Designing a Minibinder for a Barwin Domain-Containing Protein

A phenylalanine sits on an accessible strand of the target, a Barwin domain-containing protein from Agaricomycetes fungi. Around it lie backbone groups available for strand pairing, a proline-bearing loop and a few charged side chains. A 65-residue minibinder is modelled against this site. All structures and binding changes here are computer predictions, not laboratory measurements.

Target sequence: MSSSLGFYTLFTTLAAFFFALTLAAPTSELRTRDFGGKATYFAVGLGSCGQQNVDSDYIVALNPSTYAGGAHCGKQLRITGKASGASATATVRDKCPGCGPGDLDMSPSLFSHFEPLEKGTFQVEWKFL

Starting binder: MKLQKLKELVSKFGFPSVQMDGPKLKLYPSNGREPNEEEKKLEEKIDEDFKTLSFDEFVKKYKNQ

Predicted structure:
């Protein structure tokens, strides 16, 4: 008679534990921040994230404060050009010492997806994915 | 484009990083380091030459310096 009660309580505590873990597991994927600023382009190479890049890669360099000592290295962004309406996904690979908050320094191929290189600069909105 | 050749040429003068900011050529001595006054003067000269010389003339001028 007593062994069946102990078995029941063990199962109920495990179920409650799994339920609580599932409720806590989802983080706020809905709390992505929108950023905006000036896009420029640069000659890519060995970036501050420690990897060699080539011009055909879709990468960005972030301003120093958003680069945050490499905290976002390897993260992806979704970028929209405000004039063209075009969009692309790119990877954080470098630091842009001359950039301000919200600015993106782009690989030449990424920049060319939005505007001709001759335009030299354009406005973006973007978010981390 | 020609940007990688530009980077190769100017790296010999202490500028391993090259950015295009609109029509302006920006050169950096290292990631995050501010250029000194001599480096700023050289950057301005290189930017002026980049704007006024053909690319072939620019390459010739800076290849042999």
């Amino acid at each position: 008679m007593s062994s069946s009660l102990g078995f029941y309580t063990l199962f109920t505590t495990l179920a409650a534990f799994f339920f609580a873990l599932t409720l806590a597991a989802p983080t706020s994927e809905l709390r992505t921040r929108d950023f905006g600023g000036k896009a420029t382009y640069f000659a890519v190479g060995l970036g501050s994230c420690g990897q060699q890049n080539v011009d055909s890669d879709y990468i960005v360099a972030l301003n120093p404060s958003t680069y945050a000592g490499g905290a976002h290295c390897g993260k992806q962004l979704r970028i929209t050009g405000k004039a063209s309406g075009a969009s692309a996904t790119a990877t954080v690979r470098d630091k842009c010492p001359g950039c301000g908050p919200g600015d993106l320094d782009m690989s030449p191929s990424l920049f060319s997806h939005f505007e001709p290189l001759e335009k030299g600069t354009f406005q973006v909105e973007w978010k981390f994915l | 484009m020609k940007l990688q050749k530009l980077k190769e040429l100017v790296s010999k003068f202490g500028f391993p990083s090259v950015q295009m900011d609109g029509p302006k050529l920006k050169l950096y001595p290292s990631n995050g380091r501010e250029p000194n006054e001599e480096e700023k003067k050289l950057e301005e000269k290189i930017d002026e030459d980049f704007k006024t010389l053909s690319f072939d003339e620019f390459v010739k001028k800076y290849k042999n310096q």

At the start, binder V18 and M20 form backbone hydrogen bonds with target A43 and Y41, on either side of that phenylalanine, F42. Binder Q19 hydrogen-bonds to target T40 and D105, D21 forms a salt bridge with target K38, and G22 bonds to the backbone of target G120. From the binder's first helix, L3, Q4 and K7 cover target Y41 through V44 and D55, while Y28 on its second strand rests against target P97 and G98.

Each variant is made from the template, the best design so far. Edits always refer to binder positions.

Variant 1. With Q4Y, V18I, M20V and G22Q, computed binding goes down sharply. The edits reach a helix residue that bonds to target V44 and D55, and all three residues that pair with the target backbone. No reliable complex is predicted, so the responsible edit cannot be identified.

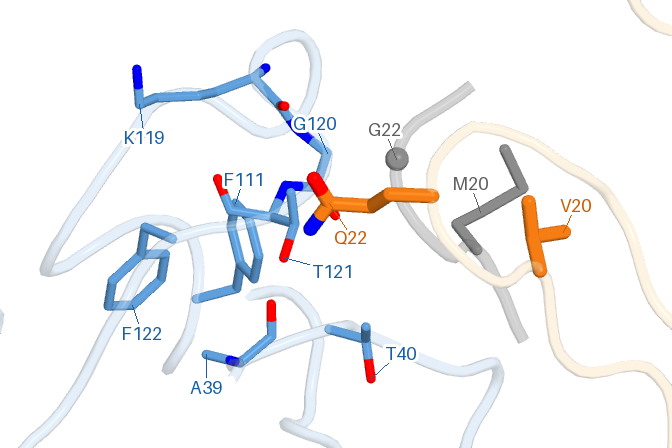
M20V and G22Q are laid onto the template's pose, with old side chains gray, new ones orange and target residues, including T40, K119 and G120, blue. In every panel, a dashed line is a polar contact in that particular model; the text goes by what most predictions agree on, which may be fewer bonds.

Variant 2. Q4F, G22S, Y28W and G32L send computed binding far down, leaving the binder's placement uncertain. Like variant 1, this one puts a ring at position 4 and replaces the glycine facing target G120. Glycine allows turns that other residues resist, which may matter here, but neither change is tested alone.

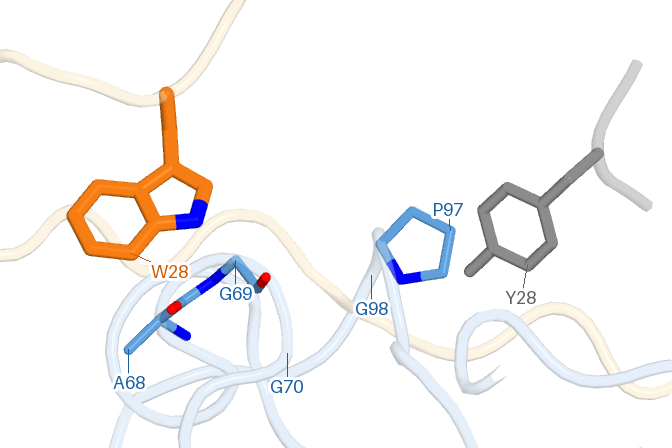
Y28W is overlaid on the template's pose near target P97 and G98.

Variant 3. Q4R, S17Y and K51R make computed binding go up. On the first strand, S17 has no lasting contact, whereas Y17 packs against target F42, C96 and P97 and hydrogen-bonds to D105. Tyrosine suits such a patch, offering a ring to the nonpolar groups and a hydroxyl to the carboxylate. This plausibly outweighs the hydrogen bonds that binder positions 4 and 7 lose. Position 51 stays off the interface. This variant becomes the template.

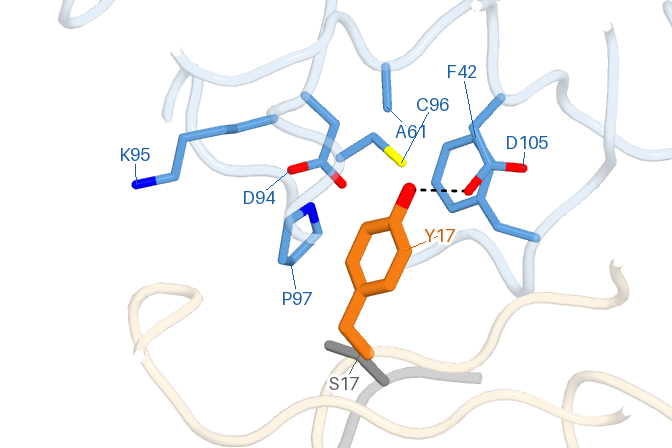
S17Y is shown among target F42, C96, P97 and D105.

Variant 4. After Y17R, Q19K and G22L, computed binding goes down steeply. The edits remove the tyrosine ring, the glutamine that bonds to target T40 and D105, and the loop glycine. Without a dependable pose, the contacts of their replacements are unknown.

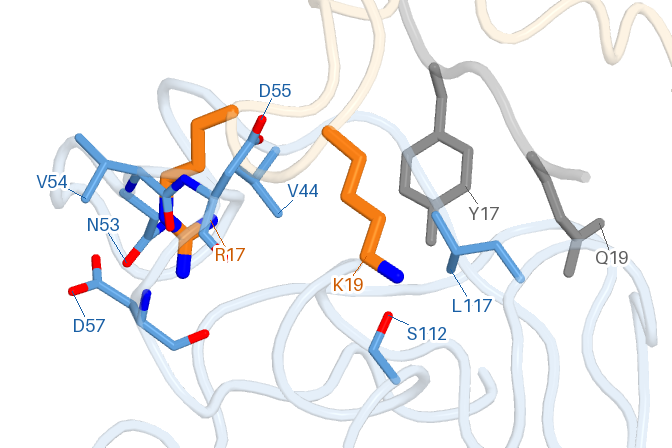
Y17R and Q19K are laid onto the template's pose, with target V44, N53, V54 and D55 drawn.

Variant 5. Y17S and R51K, together with K63E, bring computed binding down by a large margin. Serine keeps none of the tyrosine's contacts with target F42, C96, P97 or D105. Since positions 51 and 63 make no stable contact before or after, the vacated patch is the likeliest cause.

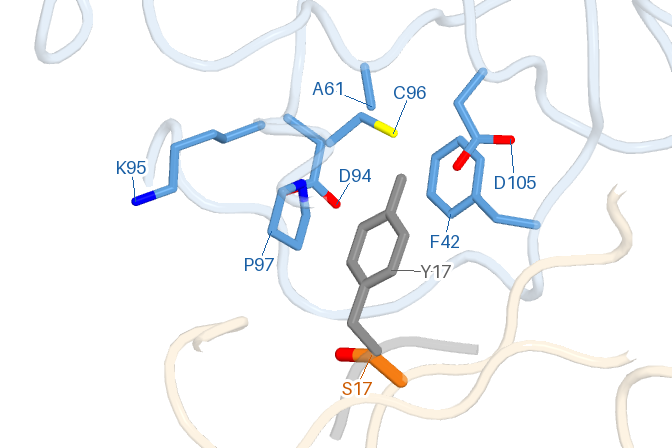
Y17S appears beside target F42, C96, P97 and D105.

Variant 6. Y17M, Y28F and G32N are combined, and computed binding goes down. M17 reaches only target P97, while F28 packs as Y28 does. New hydrogen bonds join binder N32 to target K95, binder N31 to target D94 and binder K7 to target V44. These apparently cannot make up for the ring and hydroxyl lost at position 17.

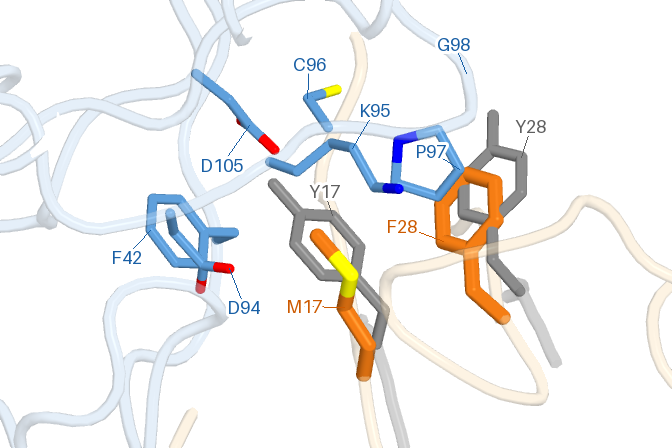
Y17M and Y28F are shown with target F42, P97, G98 and D105.

Variant 7. With Y17S, P23I and N31D, computed binding goes far down, and no trustworthy pose emerges. The result agrees with variant 5, although losing a loop proline or adding a charge near target K95 could also contribute.

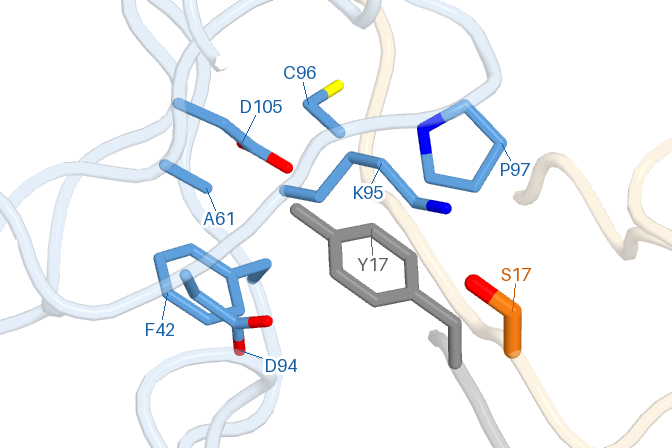
Y17S is drawn with target F42, K95, P97 and D105.

Variant 8. Y17R, Y28F, N31G and E43Y take computed binding down. R17 lies against target F42 and P97 and forms a salt bridge with D105, but misses C96. Binder Q19 also loses its hydrogen bond to that aspartate. Contacts at the other edited positions are unchanged, suggesting that arginine only partly replaces tyrosine.

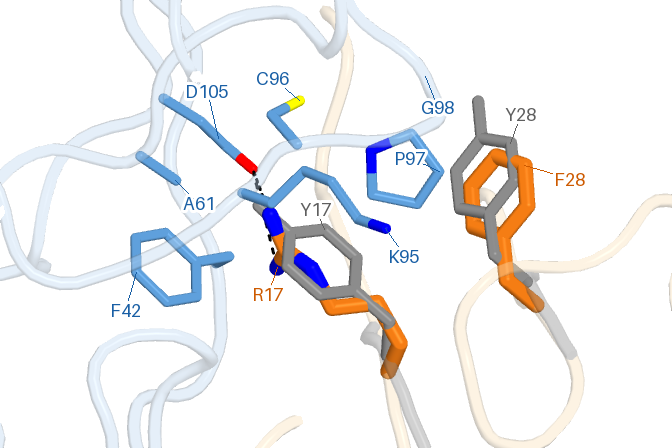
Y17R and Y28F appear with target F42, P97, G98 and D105.

Variant 9. The edits are P16V and Y28F, and computed binding goes up. F28 retains the packing against target P97 and G98, and position 16 has no persistent contact either way, so the contacts do not explain the gain. Valine generally suits a strand better than proline and might steady the neighbouring Y17. Both edits enter the template.

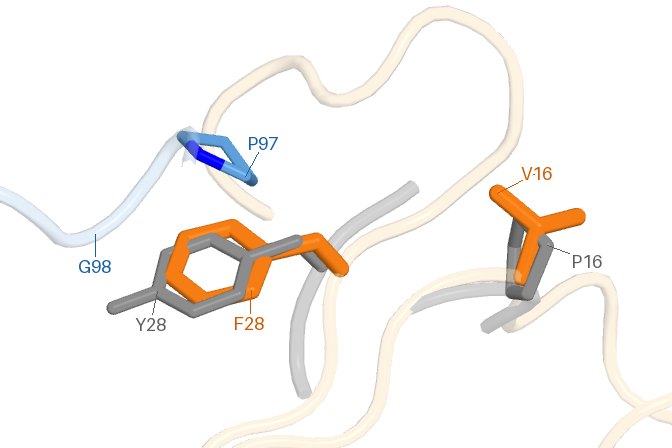
Y28F and P16V are shown with target P97 and G98.

Variant 10. S30E and L42I leave computed binding essentially level. Neither the loop position nor the one in the second helix engages the target, before or after. The template is unchanged.

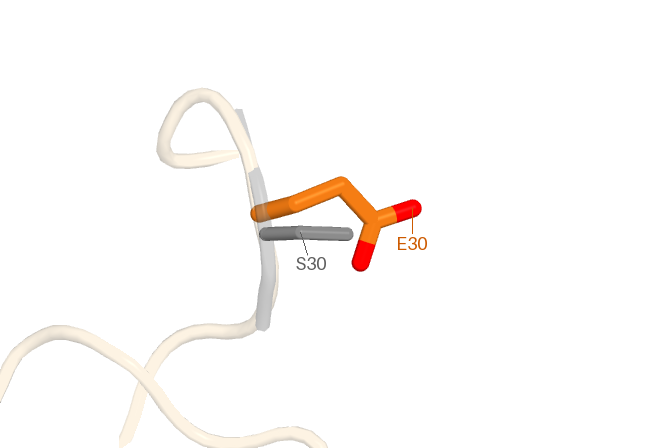
S30E is shown with no target residue near enough to draw.

Variant 11. With M1Q, R4N, P29L and S30E, computed binding goes up. M1 and R4 only graze target D55, whereas Q1 makes a backbone hydrogen bond to it and N4 also bonds to it. A short amide may meet this carboxylate more readily than a long, mobile arginine. Binder Q19 gains packing against target T40, while positions 29 and 30 remain out of contact. No single edit can be credited, and all four pass into the template.

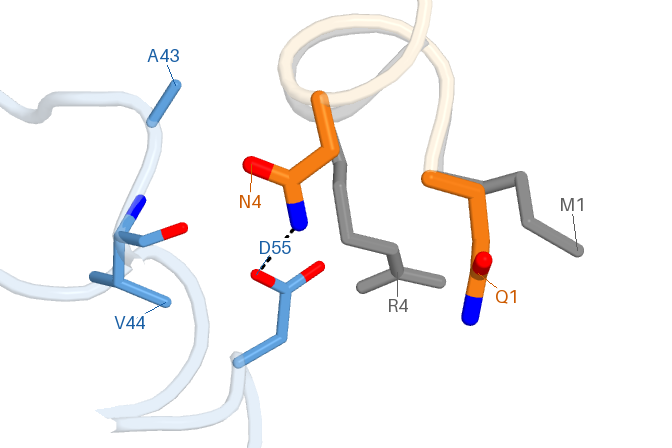
R4N and M1Q appear near target A43, V44 and D55.

Variant 12. Q19R, F28Y and K63F move computed binding down. R19 keeps the hydrogen bond to target T40 and forms a salt bridge with D105, but also brings its positive charge close to target K38. Neutral glutamine may fit better between these opposite charges. Y28 packs as before and F63 is off the interface, though either could share in the loss.

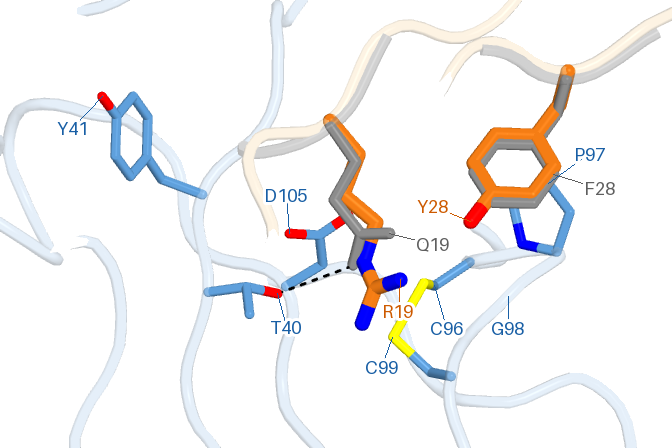
Q19R and F28Y are drawn with target T40, C96, P97 and D105.

Variant 13. After V10L, F28Y, L29S and L42E, computed binding goes down sharply. The contacts offer no explanation: Y28 still covers target P97 and G98, and the other edited positions make no regular contact. Replacing two leucines with polar residues may disturb the binder's own fold.

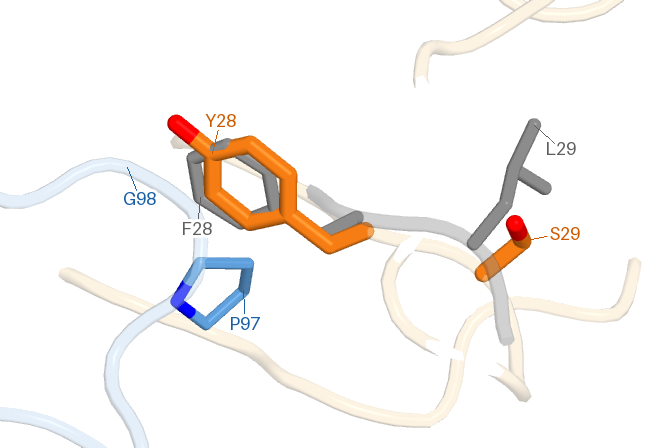
F28Y and L29S are shown with target P97 and G98.

Variant 14. M20W paired with F28V drives computed binding far down. W20 preserves the backbone bond and packing with target Y41, but the smaller V28 loses target G98. Nearby packing shifts too: the first strand gains some, while binder L3 loses target F42 and binder Q19 stops packing against target T40. Either the added bulk or the missing ring could be responsible.

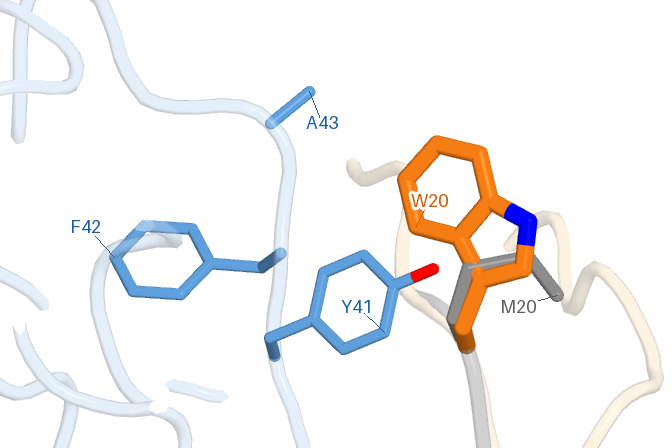
M20W appears alongside target Y41, F42 and A43.

Variant 15. V10T, Y17R, N31G and N36T make computed binding go down. This time R17 reaches target F42, C96 and P97 and forms a salt bridge with D105, matching all of tyrosine's partners. A flat, rigid ring may simply fit them better, although the other edits, all off the interface, could affect the fold.

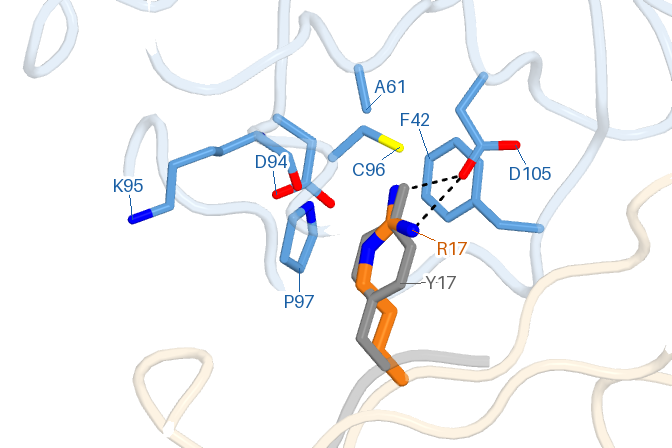
Y17R is drawn among target F42, C96, P97 and D105.

Variant 16. With V18L, M20R, D21H and F28I, computed binding goes down steeply, and the binder cannot be placed reliably. The edits alter both strand-pairing residues, remove the acid facing target K38 and take away the ring over target P97 and G98. Their effects cannot be separated.

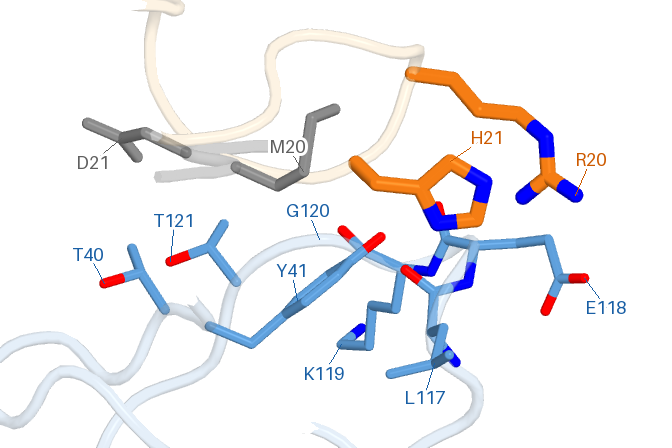
D21H and M20R are overlaid on the template's pose near target T40, Y41, K119 and G120.

The best design overall is variant 11, which differs from the start by M1Q, Q4N, P16V, S17Y, Y28F, P29L, S30E and K51R. Its computed binding is far above that of the starting binder, and its interface is predicted with confidence.

Final binder: QKLNKLKELVSKFGFVYVQMDGPKLKLFLENGREPNEEEKKLEEKIDEDFRTLSFDEFVKKYKNQ

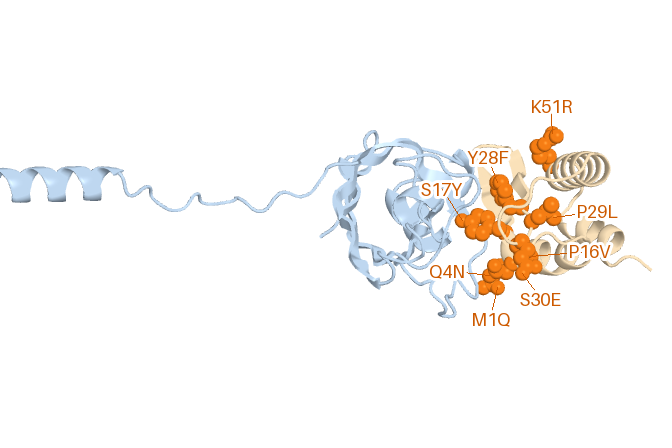
The final complex shows the target in pale blue, the binder in pale orange and the side chains that differ from the start as orange spheres.

Against this target, the predictions favor a binder strand that pairs with target Y41 and A43 through M20 and V18. Along that strand, they favor tyrosine at 17 to span target F42, C96, P97 and D105, and a neutral amide at 19 for target T40 and D105. Every improved design also keeps an acid at 21 for target K38, glycine at 22 beside target G120, and L3 and K7 against the target strand, though none is tested alone. An aromatic ring at 28, phenylalanine in the best design, covers target P97 and G98, and a short amide at 4 suits target D55.

The predictions argue against serine, methionine or arginine at binder position 17, a positive charge at 19, and a branched aliphatic residue at 28. Replacing M20 or G22, or making the leucines at 29 and 42 polar, accompanies large computed losses. Because the edits always come in groups, these cautions remain inferences.